Nanobody designs against the transcription factor Pcc1 (DPANN group)

A glutamate closes one helix of Pcc1, just before a loop that holds two more glutamates and an arginine, and it gives this site its acidic edge. Beyond that edge the surface changes character, with leucine, valine and methionine side chains set among lysines. The target is Pcc1 from the DPANN group, and the binder is a nanobody. The complexes shown here and every effect on binding came out of a structure prediction model, and none of it was measured at the bench.

Target, Pcc1: MKFRSKLSVYDDPATLHNVFSPEIEERARSQVSLKKAKGHVEFDIKADDAVAFRATVNSLMKLLLVFEKMKVLADGK

Starting nanobody: QVQLVETGGGLVQPGGSLRLSCTASGFSVSRHIMTWYRQAPGKQRELVAVILSYKNITNYTDSVRGRFTISRDNTKNMVYLQMNSLKPEDTAVYYCNVPVFDSWGQGTQVTVSS

Modelled complex:
């Protein structure tokens, strides 16, 4: 069973891309690609099974929660 | 295997200083967002400090801003939390965390008491 999802995050796309591009790790049973769009970034998630899909989504959500709570770049003047 | 080990906690008087260390293995601290959290008795774990891999940008929760400094040493694969001007309210177990791997250390106790 294969999985695919897109997650769009609406904030400054240049900032999000710069912050999260280093966090994209190659995984054995999943892939994530990140691209800028107008007004947002897109995380394109592919996974070979449900375990890999859940792990990948959980990792991205943990990163996004930290960024949202510590919106350094939005508040940094 | 991703592992994080916190050290450097202890008992200190108000106004004192401590430096917490986080030794990482299984990944490079230079490539990832790294964080410190703390949990006081009876309270929820709170985010204290963050350092981004992007330009080493840092941020802090308001209660520690100007007193705490997060940093990393890429050659030793370590993350630090320098805590100055410590207050009794800073008493907590401090945890190092790497969000992308959802990995936590066991924590180190900091007690600020006269």
């Amino acid at each position: 069973m294969k999985f695919r999802s897109k997650l769009s995050v609406y904030d400054d796309p240049a900032t999000l891309h710069n912050v999260f591009s280093p966090e994209i790790e190659e995984r054995a049973r999943s892939q994530v690609s990140l691209k800028k769009a107008k007004g947002h970034v897109e995380f394109d998630i592919k996974a070979d099974d449900a375990v890999a899909f859940r792990a990948t989504v959980n990792s991205l959500m943990k990163l996004l929660l930290v960024f949202e709570k510590m919106k350094v770049l939005a508040d940094g003047k | 295997q991703v592992q994080l080990v916190e050290t450097g906690g202890g008992l200190v008087q108000p106004g004192g200083s401590l430096r917490l260390s986080c030794t990482a293995s299984g990944f490079s601290v230079s490539r990832h967002i790294m964080t410190w959290y703390r949990q006081a008795p009876g309270k929820q774990r709170e985010l204290v400090a963050v350092i981004l891999s992007y330009k080493n940008i840092t941020n802090y929760t308001d209660s520690v801003r100007g007193r705490f400094t997060i940093s990393r040493d890429n050659t030793k694969n370590m993350v630090y939390l320098q805590m100055n001007s410590l207050k009794p309210e800073d008493t907590a177990v401090y945890y190092c965390n790497v969000p992308v791997f959802d990995s936590w250390g066991q924590g180190t106790q900091v007690t600020v008491s006269s």

Residues are numbered sequentially along each chain, not by an antibody scheme. The glutamate of the opening is the target's Glu23. In the starting design, the binder's His32 and Ile33 (CDR1) met it, Leu52 and Tyr54 (CDR2) covered the target's Val19 and Asn18, and Pro99, Val100 and Asp102 (CDR3) sat over Lys62, Leu63 and Val66. Each design below was made from the running best at that point.

The edit Tyr54Ala, in CDR2, gave a design that was less likely to bind, by the model, so the starting design remained the running best. Tyr54 had hydrogen-bonded to the target's Asn18 and rested against Asn18 and Val19. Ala54 kept no steady contact with the target. The likely reason is that alanine has neither the ring nor the polar group of tyrosine.

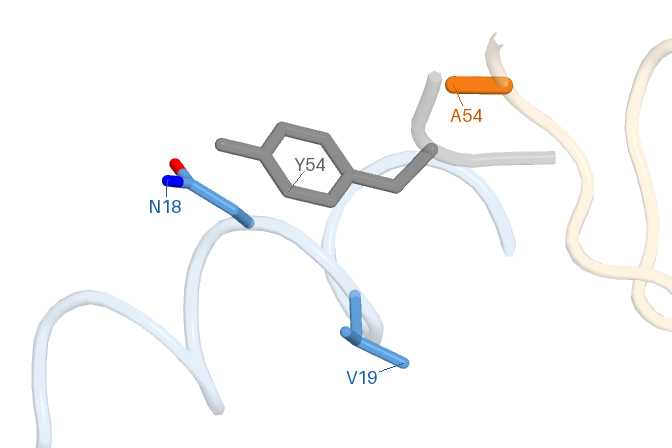
Close-up of Tyr54Ala, with the old side chain in gray, the new one in orange and the target's Asn18 and Val19 in blue. Dashes in these pictures mark polar contacts in a single prediction; the text goes by what most predictions agree on, which may be fewer bonds.

The edit Asp102Trp, in CDR3, left predicted binding about unchanged, and it was not carried forward. Asp102 had lain against the target's Lys62, and Trp102 did the same. Elsewhere, the binder's Thr35 lost its contact with Val66 and Pro99 lost Lys62. Tryptophan gives up the negative charge that suits a lysine, but its large surface may make up for that.

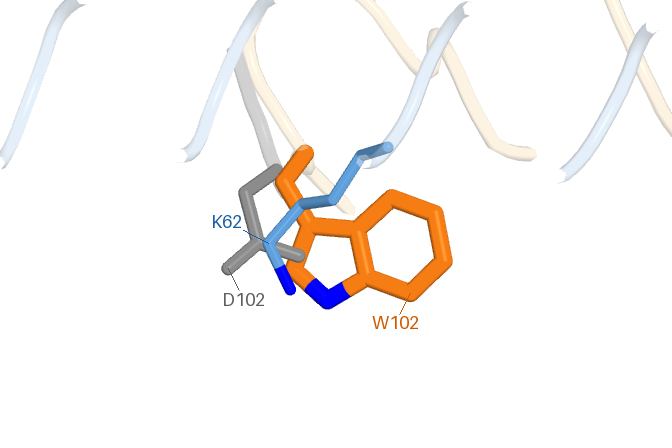
Close-up of Asp102Trp beside the target's Lys62.

The next design combined Arg31Val + Ile33Gln in CDR1 with Val100Ile in CDR3. Its predicted affinity fell, and the running best stayed as it was. Ile100 touched the target's Arg27 and Ser59 as well as Leu63, and kept its backbone hydrogen bond to Ser59. Gln33 kept its backbone hydrogen bond to Glu23 but no longer lay against that residue. Val31 shifted to Glu26, and the binder's His32 lost its contacts with Glu25. Removing arginine's positive charge beside these acids may have hurt, though the edits were not tested separately.

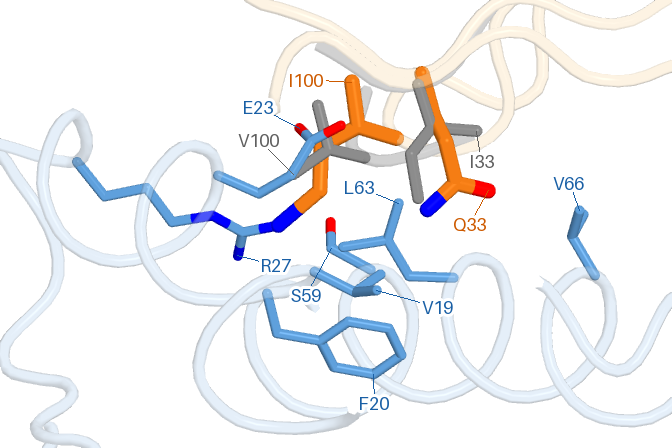
Close-up of Ile33Gln and Val100Ile, with the target's Val19, Phe20, Glu23, Arg27, Ser59, Leu63 and Val66.

With His32Leu, in CDR1, predicted binding was weaker, and the edit was dropped. His32 had hydrogen-bonded to both Glu23 and Glu25 of the target. Leu32 only rested against Glu23 and Glu26. The neighboring Arg31 formed new salt bridges with Glu25 and Glu26, but the prediction still worsened. Leucine has no polar group to offer the glutamates, which probably explains the loss.

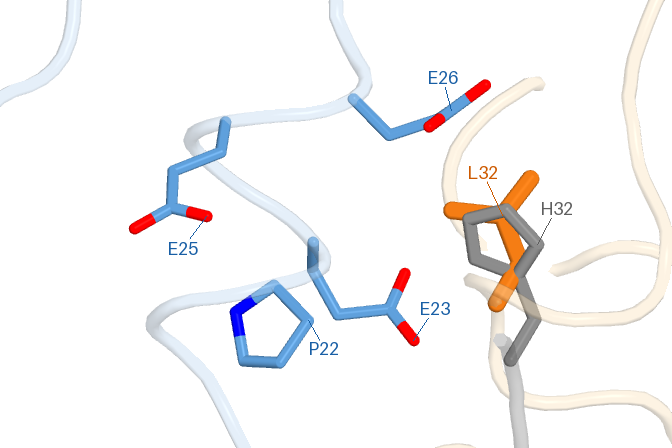
Close-up of His32Leu, with the target's Pro22, Glu23, Glu25 and Glu26.

The design Leu52Tyr + Tyr54Glu + Ile57Val changed three CDR2 residues and was predicted to be harmful, so none of them was kept. Tyr52 held on to the target's Val19 and added Phe67. Glu54 came only loosely near Asn18 and Pro22, without the hydrogen bond Tyr54 had made. Residue 57 had no steady contact before or after. The binder's Ser53 and Asp62 gained contacts, while His32, Thr35 and Val50 each lost one. The loss of tyrosine's ring at position 54 is a plausible cause, in line with Tyr54Ala, but the group does not isolate it.

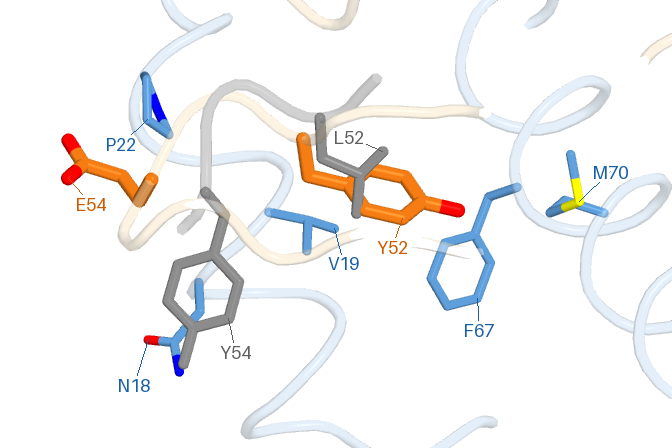
Close-up of Leu52Tyr and Tyr54Glu, with the target's Asn18, Val19, Pro22, Phe67 and Met70.

The design Tyr54Ser + Thr58Ile + Pro99Ser was far less likely to bind, by the model, and the running best stood. The model gave no trustworthy placement of this binder, so there are no new contacts to compare. What was at stake is clearer: Tyr54's hold on the target's Asn18 and Val19, and Pro99's contacts with Lys62, Leu63 and Val66. Thr58 had no steady contact to lose. Serine is small and polar, a poor match for Leu63 and Val66, which may be part of the answer.

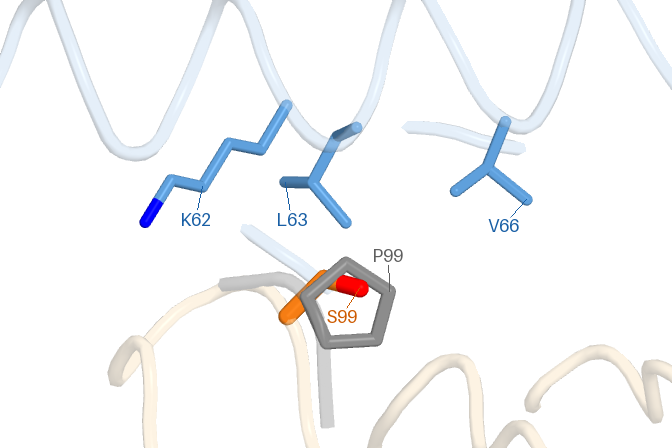
Close-up of Pro99Ser, with the target's Lys62, Leu63 and Val66.

The design Thr35Phe + Tyr54Lys + Ile57Val saw its predicted affinity fall sharply, and it was set aside. Again the model settled on no reliable complex. Thr35 had touched the target's Val66, and Tyr54 had held Asn18 and Val19. Lysine is long and polar but has no aromatic ring, so it may not replace tyrosine here. The much larger side chain at position 35 could equally be to blame.

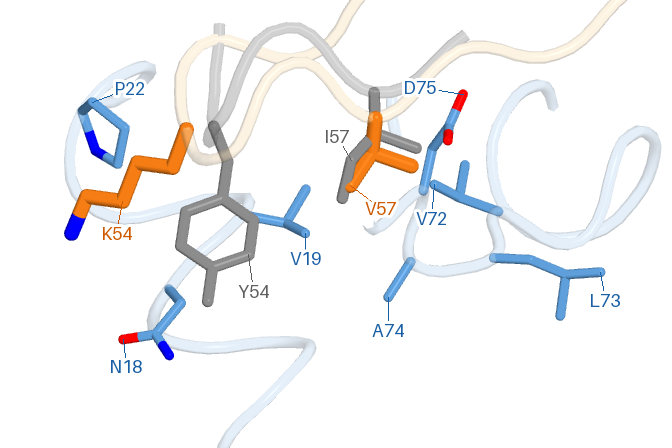
Close-up of Tyr54Lys and Ile57Val, with the target's Asn18, Val19, Pro22, Val72, Leu73, Ala74 and Asp75.

The design His32Ser + Pro99Asp + Asp102Glu had much weaker predicted binding, and the starting design was still the one to beat. No dependable pose came out of the model. The edits touched His32's hydrogen bonds to Glu23 and Glu25, Pro99's place over Leu63 and Val66, and Asp102's contact with Lys62. Glutamate keeps the charge of aspartate, so position 102 changed least. A charged residue facing Leu63 and Val66 is a more likely problem, but the three edits cannot be told apart.

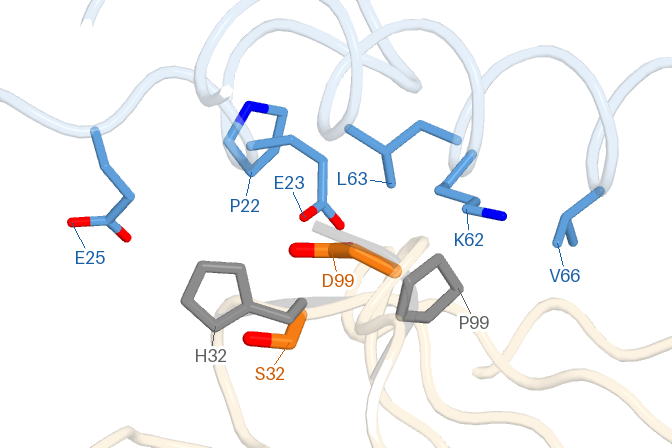
Close-up of His32Ser and Pro99Asp, laid onto the earlier design's pose, with the target's Pro22, Glu23, Glu25, Lys62, Leu63 and Val66.

The edit Val100Tyr, in CDR3, improved predicted binding, and the design became the running best. Val100 had touched only the target's Leu63, besides its backbone hydrogen bond to Ser59. Tyr100 kept both and also lay against Arg27 and Ser59. The binder's Arg31 now hydrogen-bonded to the backbone of Pro22 and Ile24. A larger, aromatic side chain probably covers more of this part of the target.

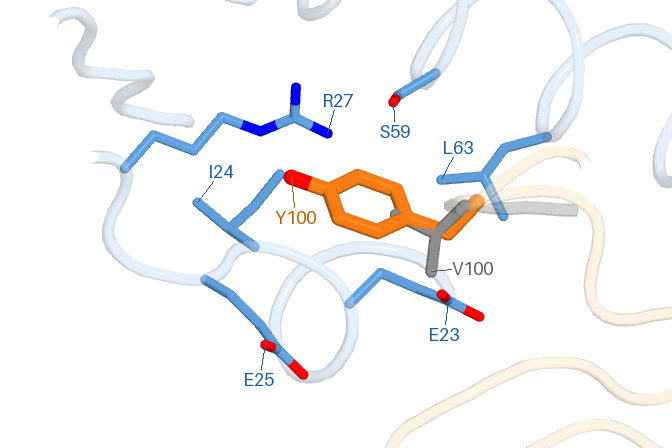
Close-up of Val100Tyr, with the target's Glu23, Ile24, Glu25, Arg27, Ser59 and Leu63.

From that new base, the design Arg31Asn + Leu52Val + Tyr100Phe was less likely to bind, by the model, and Tyr100 stayed in place. Phe100 kept every listed contact of Tyr100, so the contacts give no sign that this edit did the damage. Asn31 lost the hydrogen bonds to the backbone of Pro22 and Ile24 and the salt bridge with Glu25. Val52 kept the target's Val19 but lost Met70. Asparagine carries no charge to pair with Glu25, which may account for much of the drop.

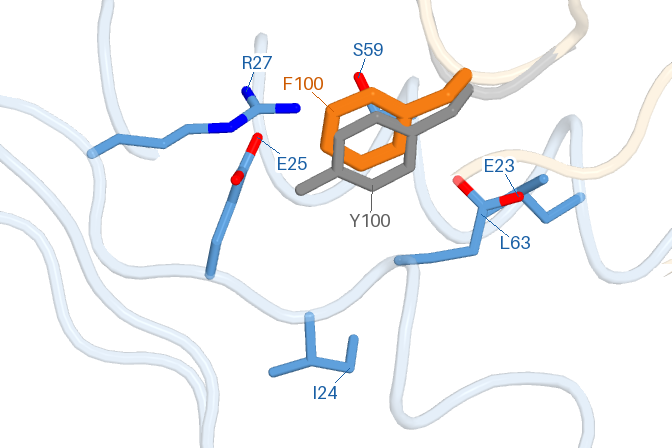
Close-up of Tyr100Phe, with the target's Glu23, Ile24, Glu25, Arg27, Ser59 and Leu63.

The design Val50Leu + Leu52Val + Pro99Lys was predicted to be very harmful, and it was not adopted. The model found no convincing pose. Val50 and Leu52 had both rested on the target's Met70, and the first two edits only trade one nonpolar side chain for another. Pro99Lys is the sharper change, since it sets a charge against Leu63 and Val66, but its share is unproven.

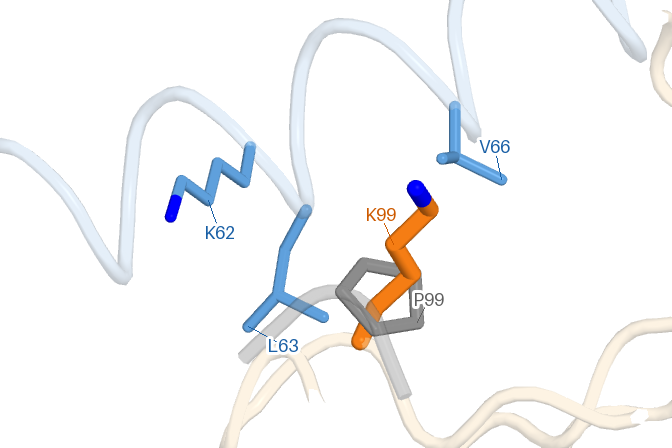
Close-up of Pro99Lys, with the target's Lys62, Leu63 and Val66.

With Tyr100His, predicted binding was about the same, and Tyr100 was retained. His100 hydrogen-bonded to the target's Glu23, Glu25 and Arg27 and kept the backbone hydrogen bond to Ser59. In exchange, the side chain left Ser59 and Leu63, and the binder's His32 lost its contacts with Glu25. The new polar contacts seem to have offset the ones given up.

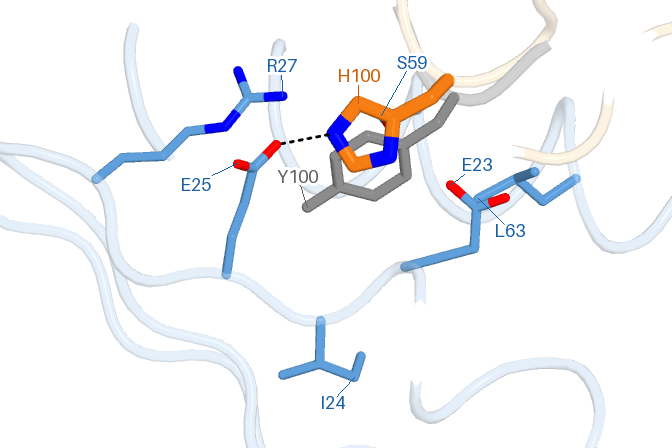
Close-up of Tyr100His, with the target's Glu23, Ile24, Glu25, Arg27, Ser59 and Leu63.

The design Leu52Lys + Tyr54Phe + Pro99Glu had far lower predicted affinity and was left behind, again without a reliable pose. Leu52 had covered the target's Val19 and Met70, and Tyr54Phe removes the group that can hydrogen-bond to Asn18. Glutamate's charge is opposite to that of Lys62, yet this group did no better than the one with lysine at position 99. Charge of either sign may simply suit Leu63 and Val66 badly, though Leu52Lys is also a suspect.

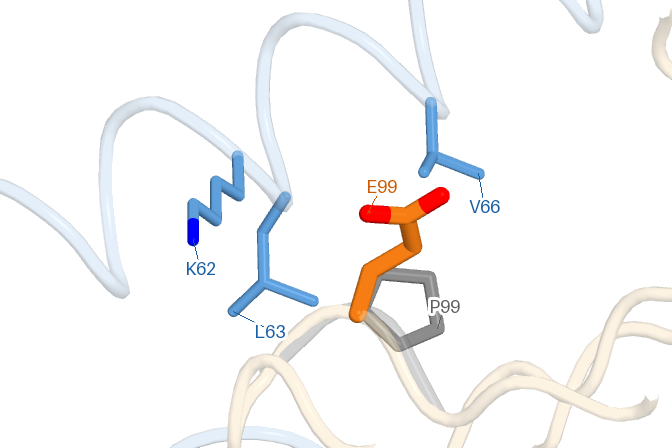
Close-up of Pro99Glu, with the target's Lys62, Leu63 and Val66.

The edit Tyr100Gly left a design far less likely to bind, by the model, and it was rejected. Gly100 kept the backbone hydrogen bond to the target's Ser59 but lost the contacts with Arg27, Ser59 and Leu63 that the side chain had made. The binder's Arg31 also let go of Pro22, Ile24 and Glu25. Since glycine has no side chain, the backbone bond alone was apparently not enough.

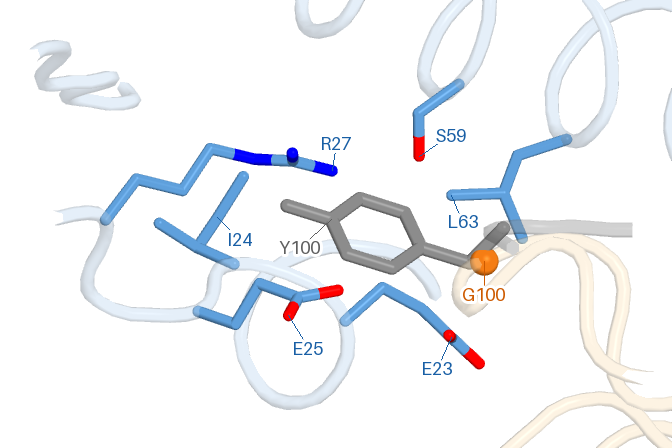
Close-up of Tyr100Gly, with the target's Glu23, Ile24, Glu25, Arg27, Ser59 and Leu63.

The design Val50Asn + Leu52Val + Tyr100Ala was predicted to bind much more weakly, and the running best held. No trustworthy pose was available. Alanine leaves little side chain to cover Arg27, Ser59 and Leu63, which agrees with the glycine result. Val50Asn also put a polar group where valine had met the target's Met70, so the blame may be shared.

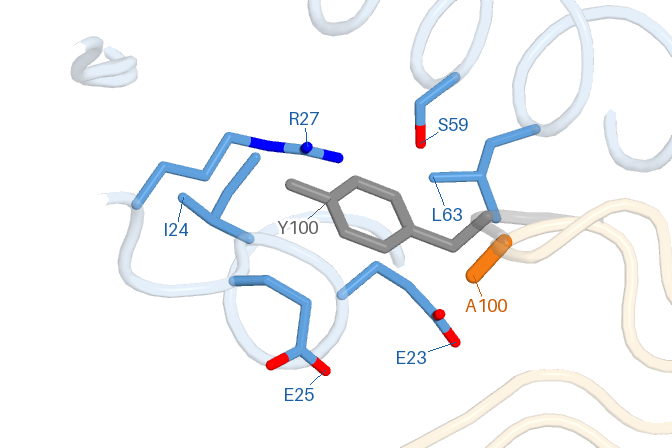
Close-up of Tyr100Ala, with the target's Glu23, Ile24, Glu25, Arg27, Ser59 and Leu63.

The design Thr35Val + Asn59Arg + Tyr100Phe raised predicted affinity, and all three edits were carried forward in a new running best. Asn59 had touched only the target's Met70, with a hydrogen bond to its backbone. Arg59 gave up that bond but reached Met70, Leu73, Ala74 and Asp75. The binder's Tyr60 gained a backbone-to-backbone hydrogen bond with Ala74 and contacts with Asp75 and Gly76. Phe100 kept the contacts of Tyr100, and residue 35 stayed only loosely near Val66. Arginine's greater length is the likeliest source of the gain, but no edit was tested alone.

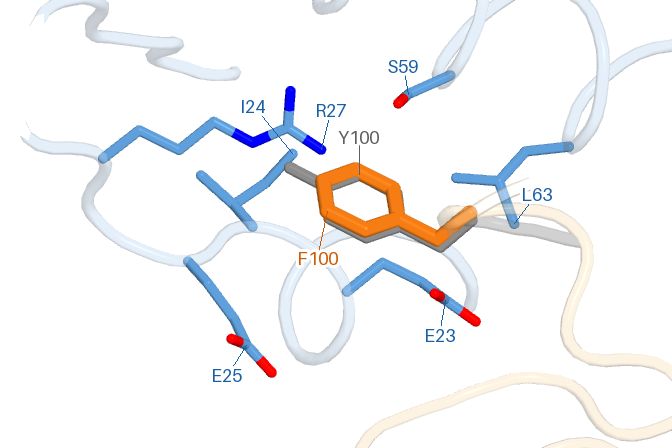
Close-up of Tyr100Phe, with the target's Glu23, Ile24, Glu25, Arg27, Ser59 and Leu63.

The design Arg59Tyr + Phe100Leu + Phe101Asp had drastically reduced predicted binding, so Arg59, Phe100 and Phe101 were kept. Tyr59 held only Met70 and Ala74. Leu100 moved from the target's Leu63 to Glu23 while keeping Arg27 and Ser59. Asp101 formed a salt bridge with Arg27, yet the binder's Arg31 lost its contacts with Pro22, Ile24 and Glu25. A new negative charge close to Glu25 may be unfavorable, but the other two edits could matter as much.

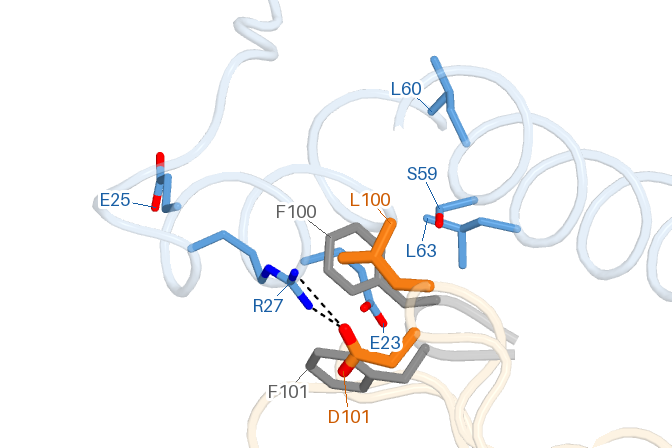
Close-up of Phe100Leu and Phe101Asp, with the target's Glu23, Glu25, Arg27, Ser59, Leu60 and Leu63.

The overall best was therefore the design carrying Thr35Val + Asn59Arg + Val100Phe relative to the start. The model rated it far more likely to bind than the starting design, with a confident interface.

Final nanobody: QVQLVETGGGLVQPGGSLRLSCTASGFSVSRHIMVWYRQAPGKQRELVAVILSYKNITRYTDSVRGRFTISRDNTKNMVYLQMNSLKPEDTAVYYCNVPFFDSWGQGTQVTVSS

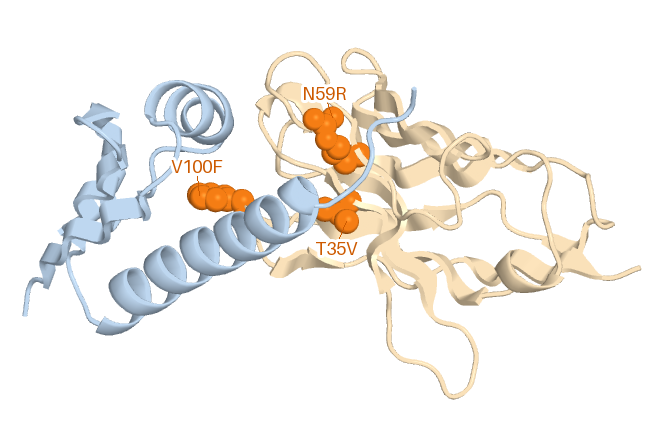
The whole final complex, with the target in pale blue, the binder in pale orange and the side chains that differ from the start as orange spheres.

The predictions favor a binder that treats this target as three neighboring surfaces. At the acidic edge, around Glu23 and Glu25, they favor polar or positively charged side chains. His32 is the better supported, because leucine alone weakened the prediction. Arg31 looks useful too, but it was only ever replaced within groups. Adding an acid here looks risky, on the evidence of one group.

Over Arg27, Ser59 and Leu63, position 100 wants a sizeable side chain, preferably aromatic. Tyrosine beat valine, histidine roughly matched tyrosine, and glycine was far worse. Phenylalanine appeared in both a losing and a winning group, and it kept tyrosine's contacts each time.

On the more nonpolar side, Tyr54 pairs a ring with a hydrogen bond to Asn18, and alanine alone could not replace it. Pro99 beside Leu63 and Val66, and Leu52 over Val19 and Met70, are best left alone: every group that changed them fared worse, though none isolates either one. Serine or a charged residue at position 99 is a particular risk. Position 102, facing Lys62, tolerated either aspartate or tryptophan. At position 59, a long arginine reaching toward Leu73, Ala74 and Asp75 is promising, but its benefit has yet to be separated from that of its companions.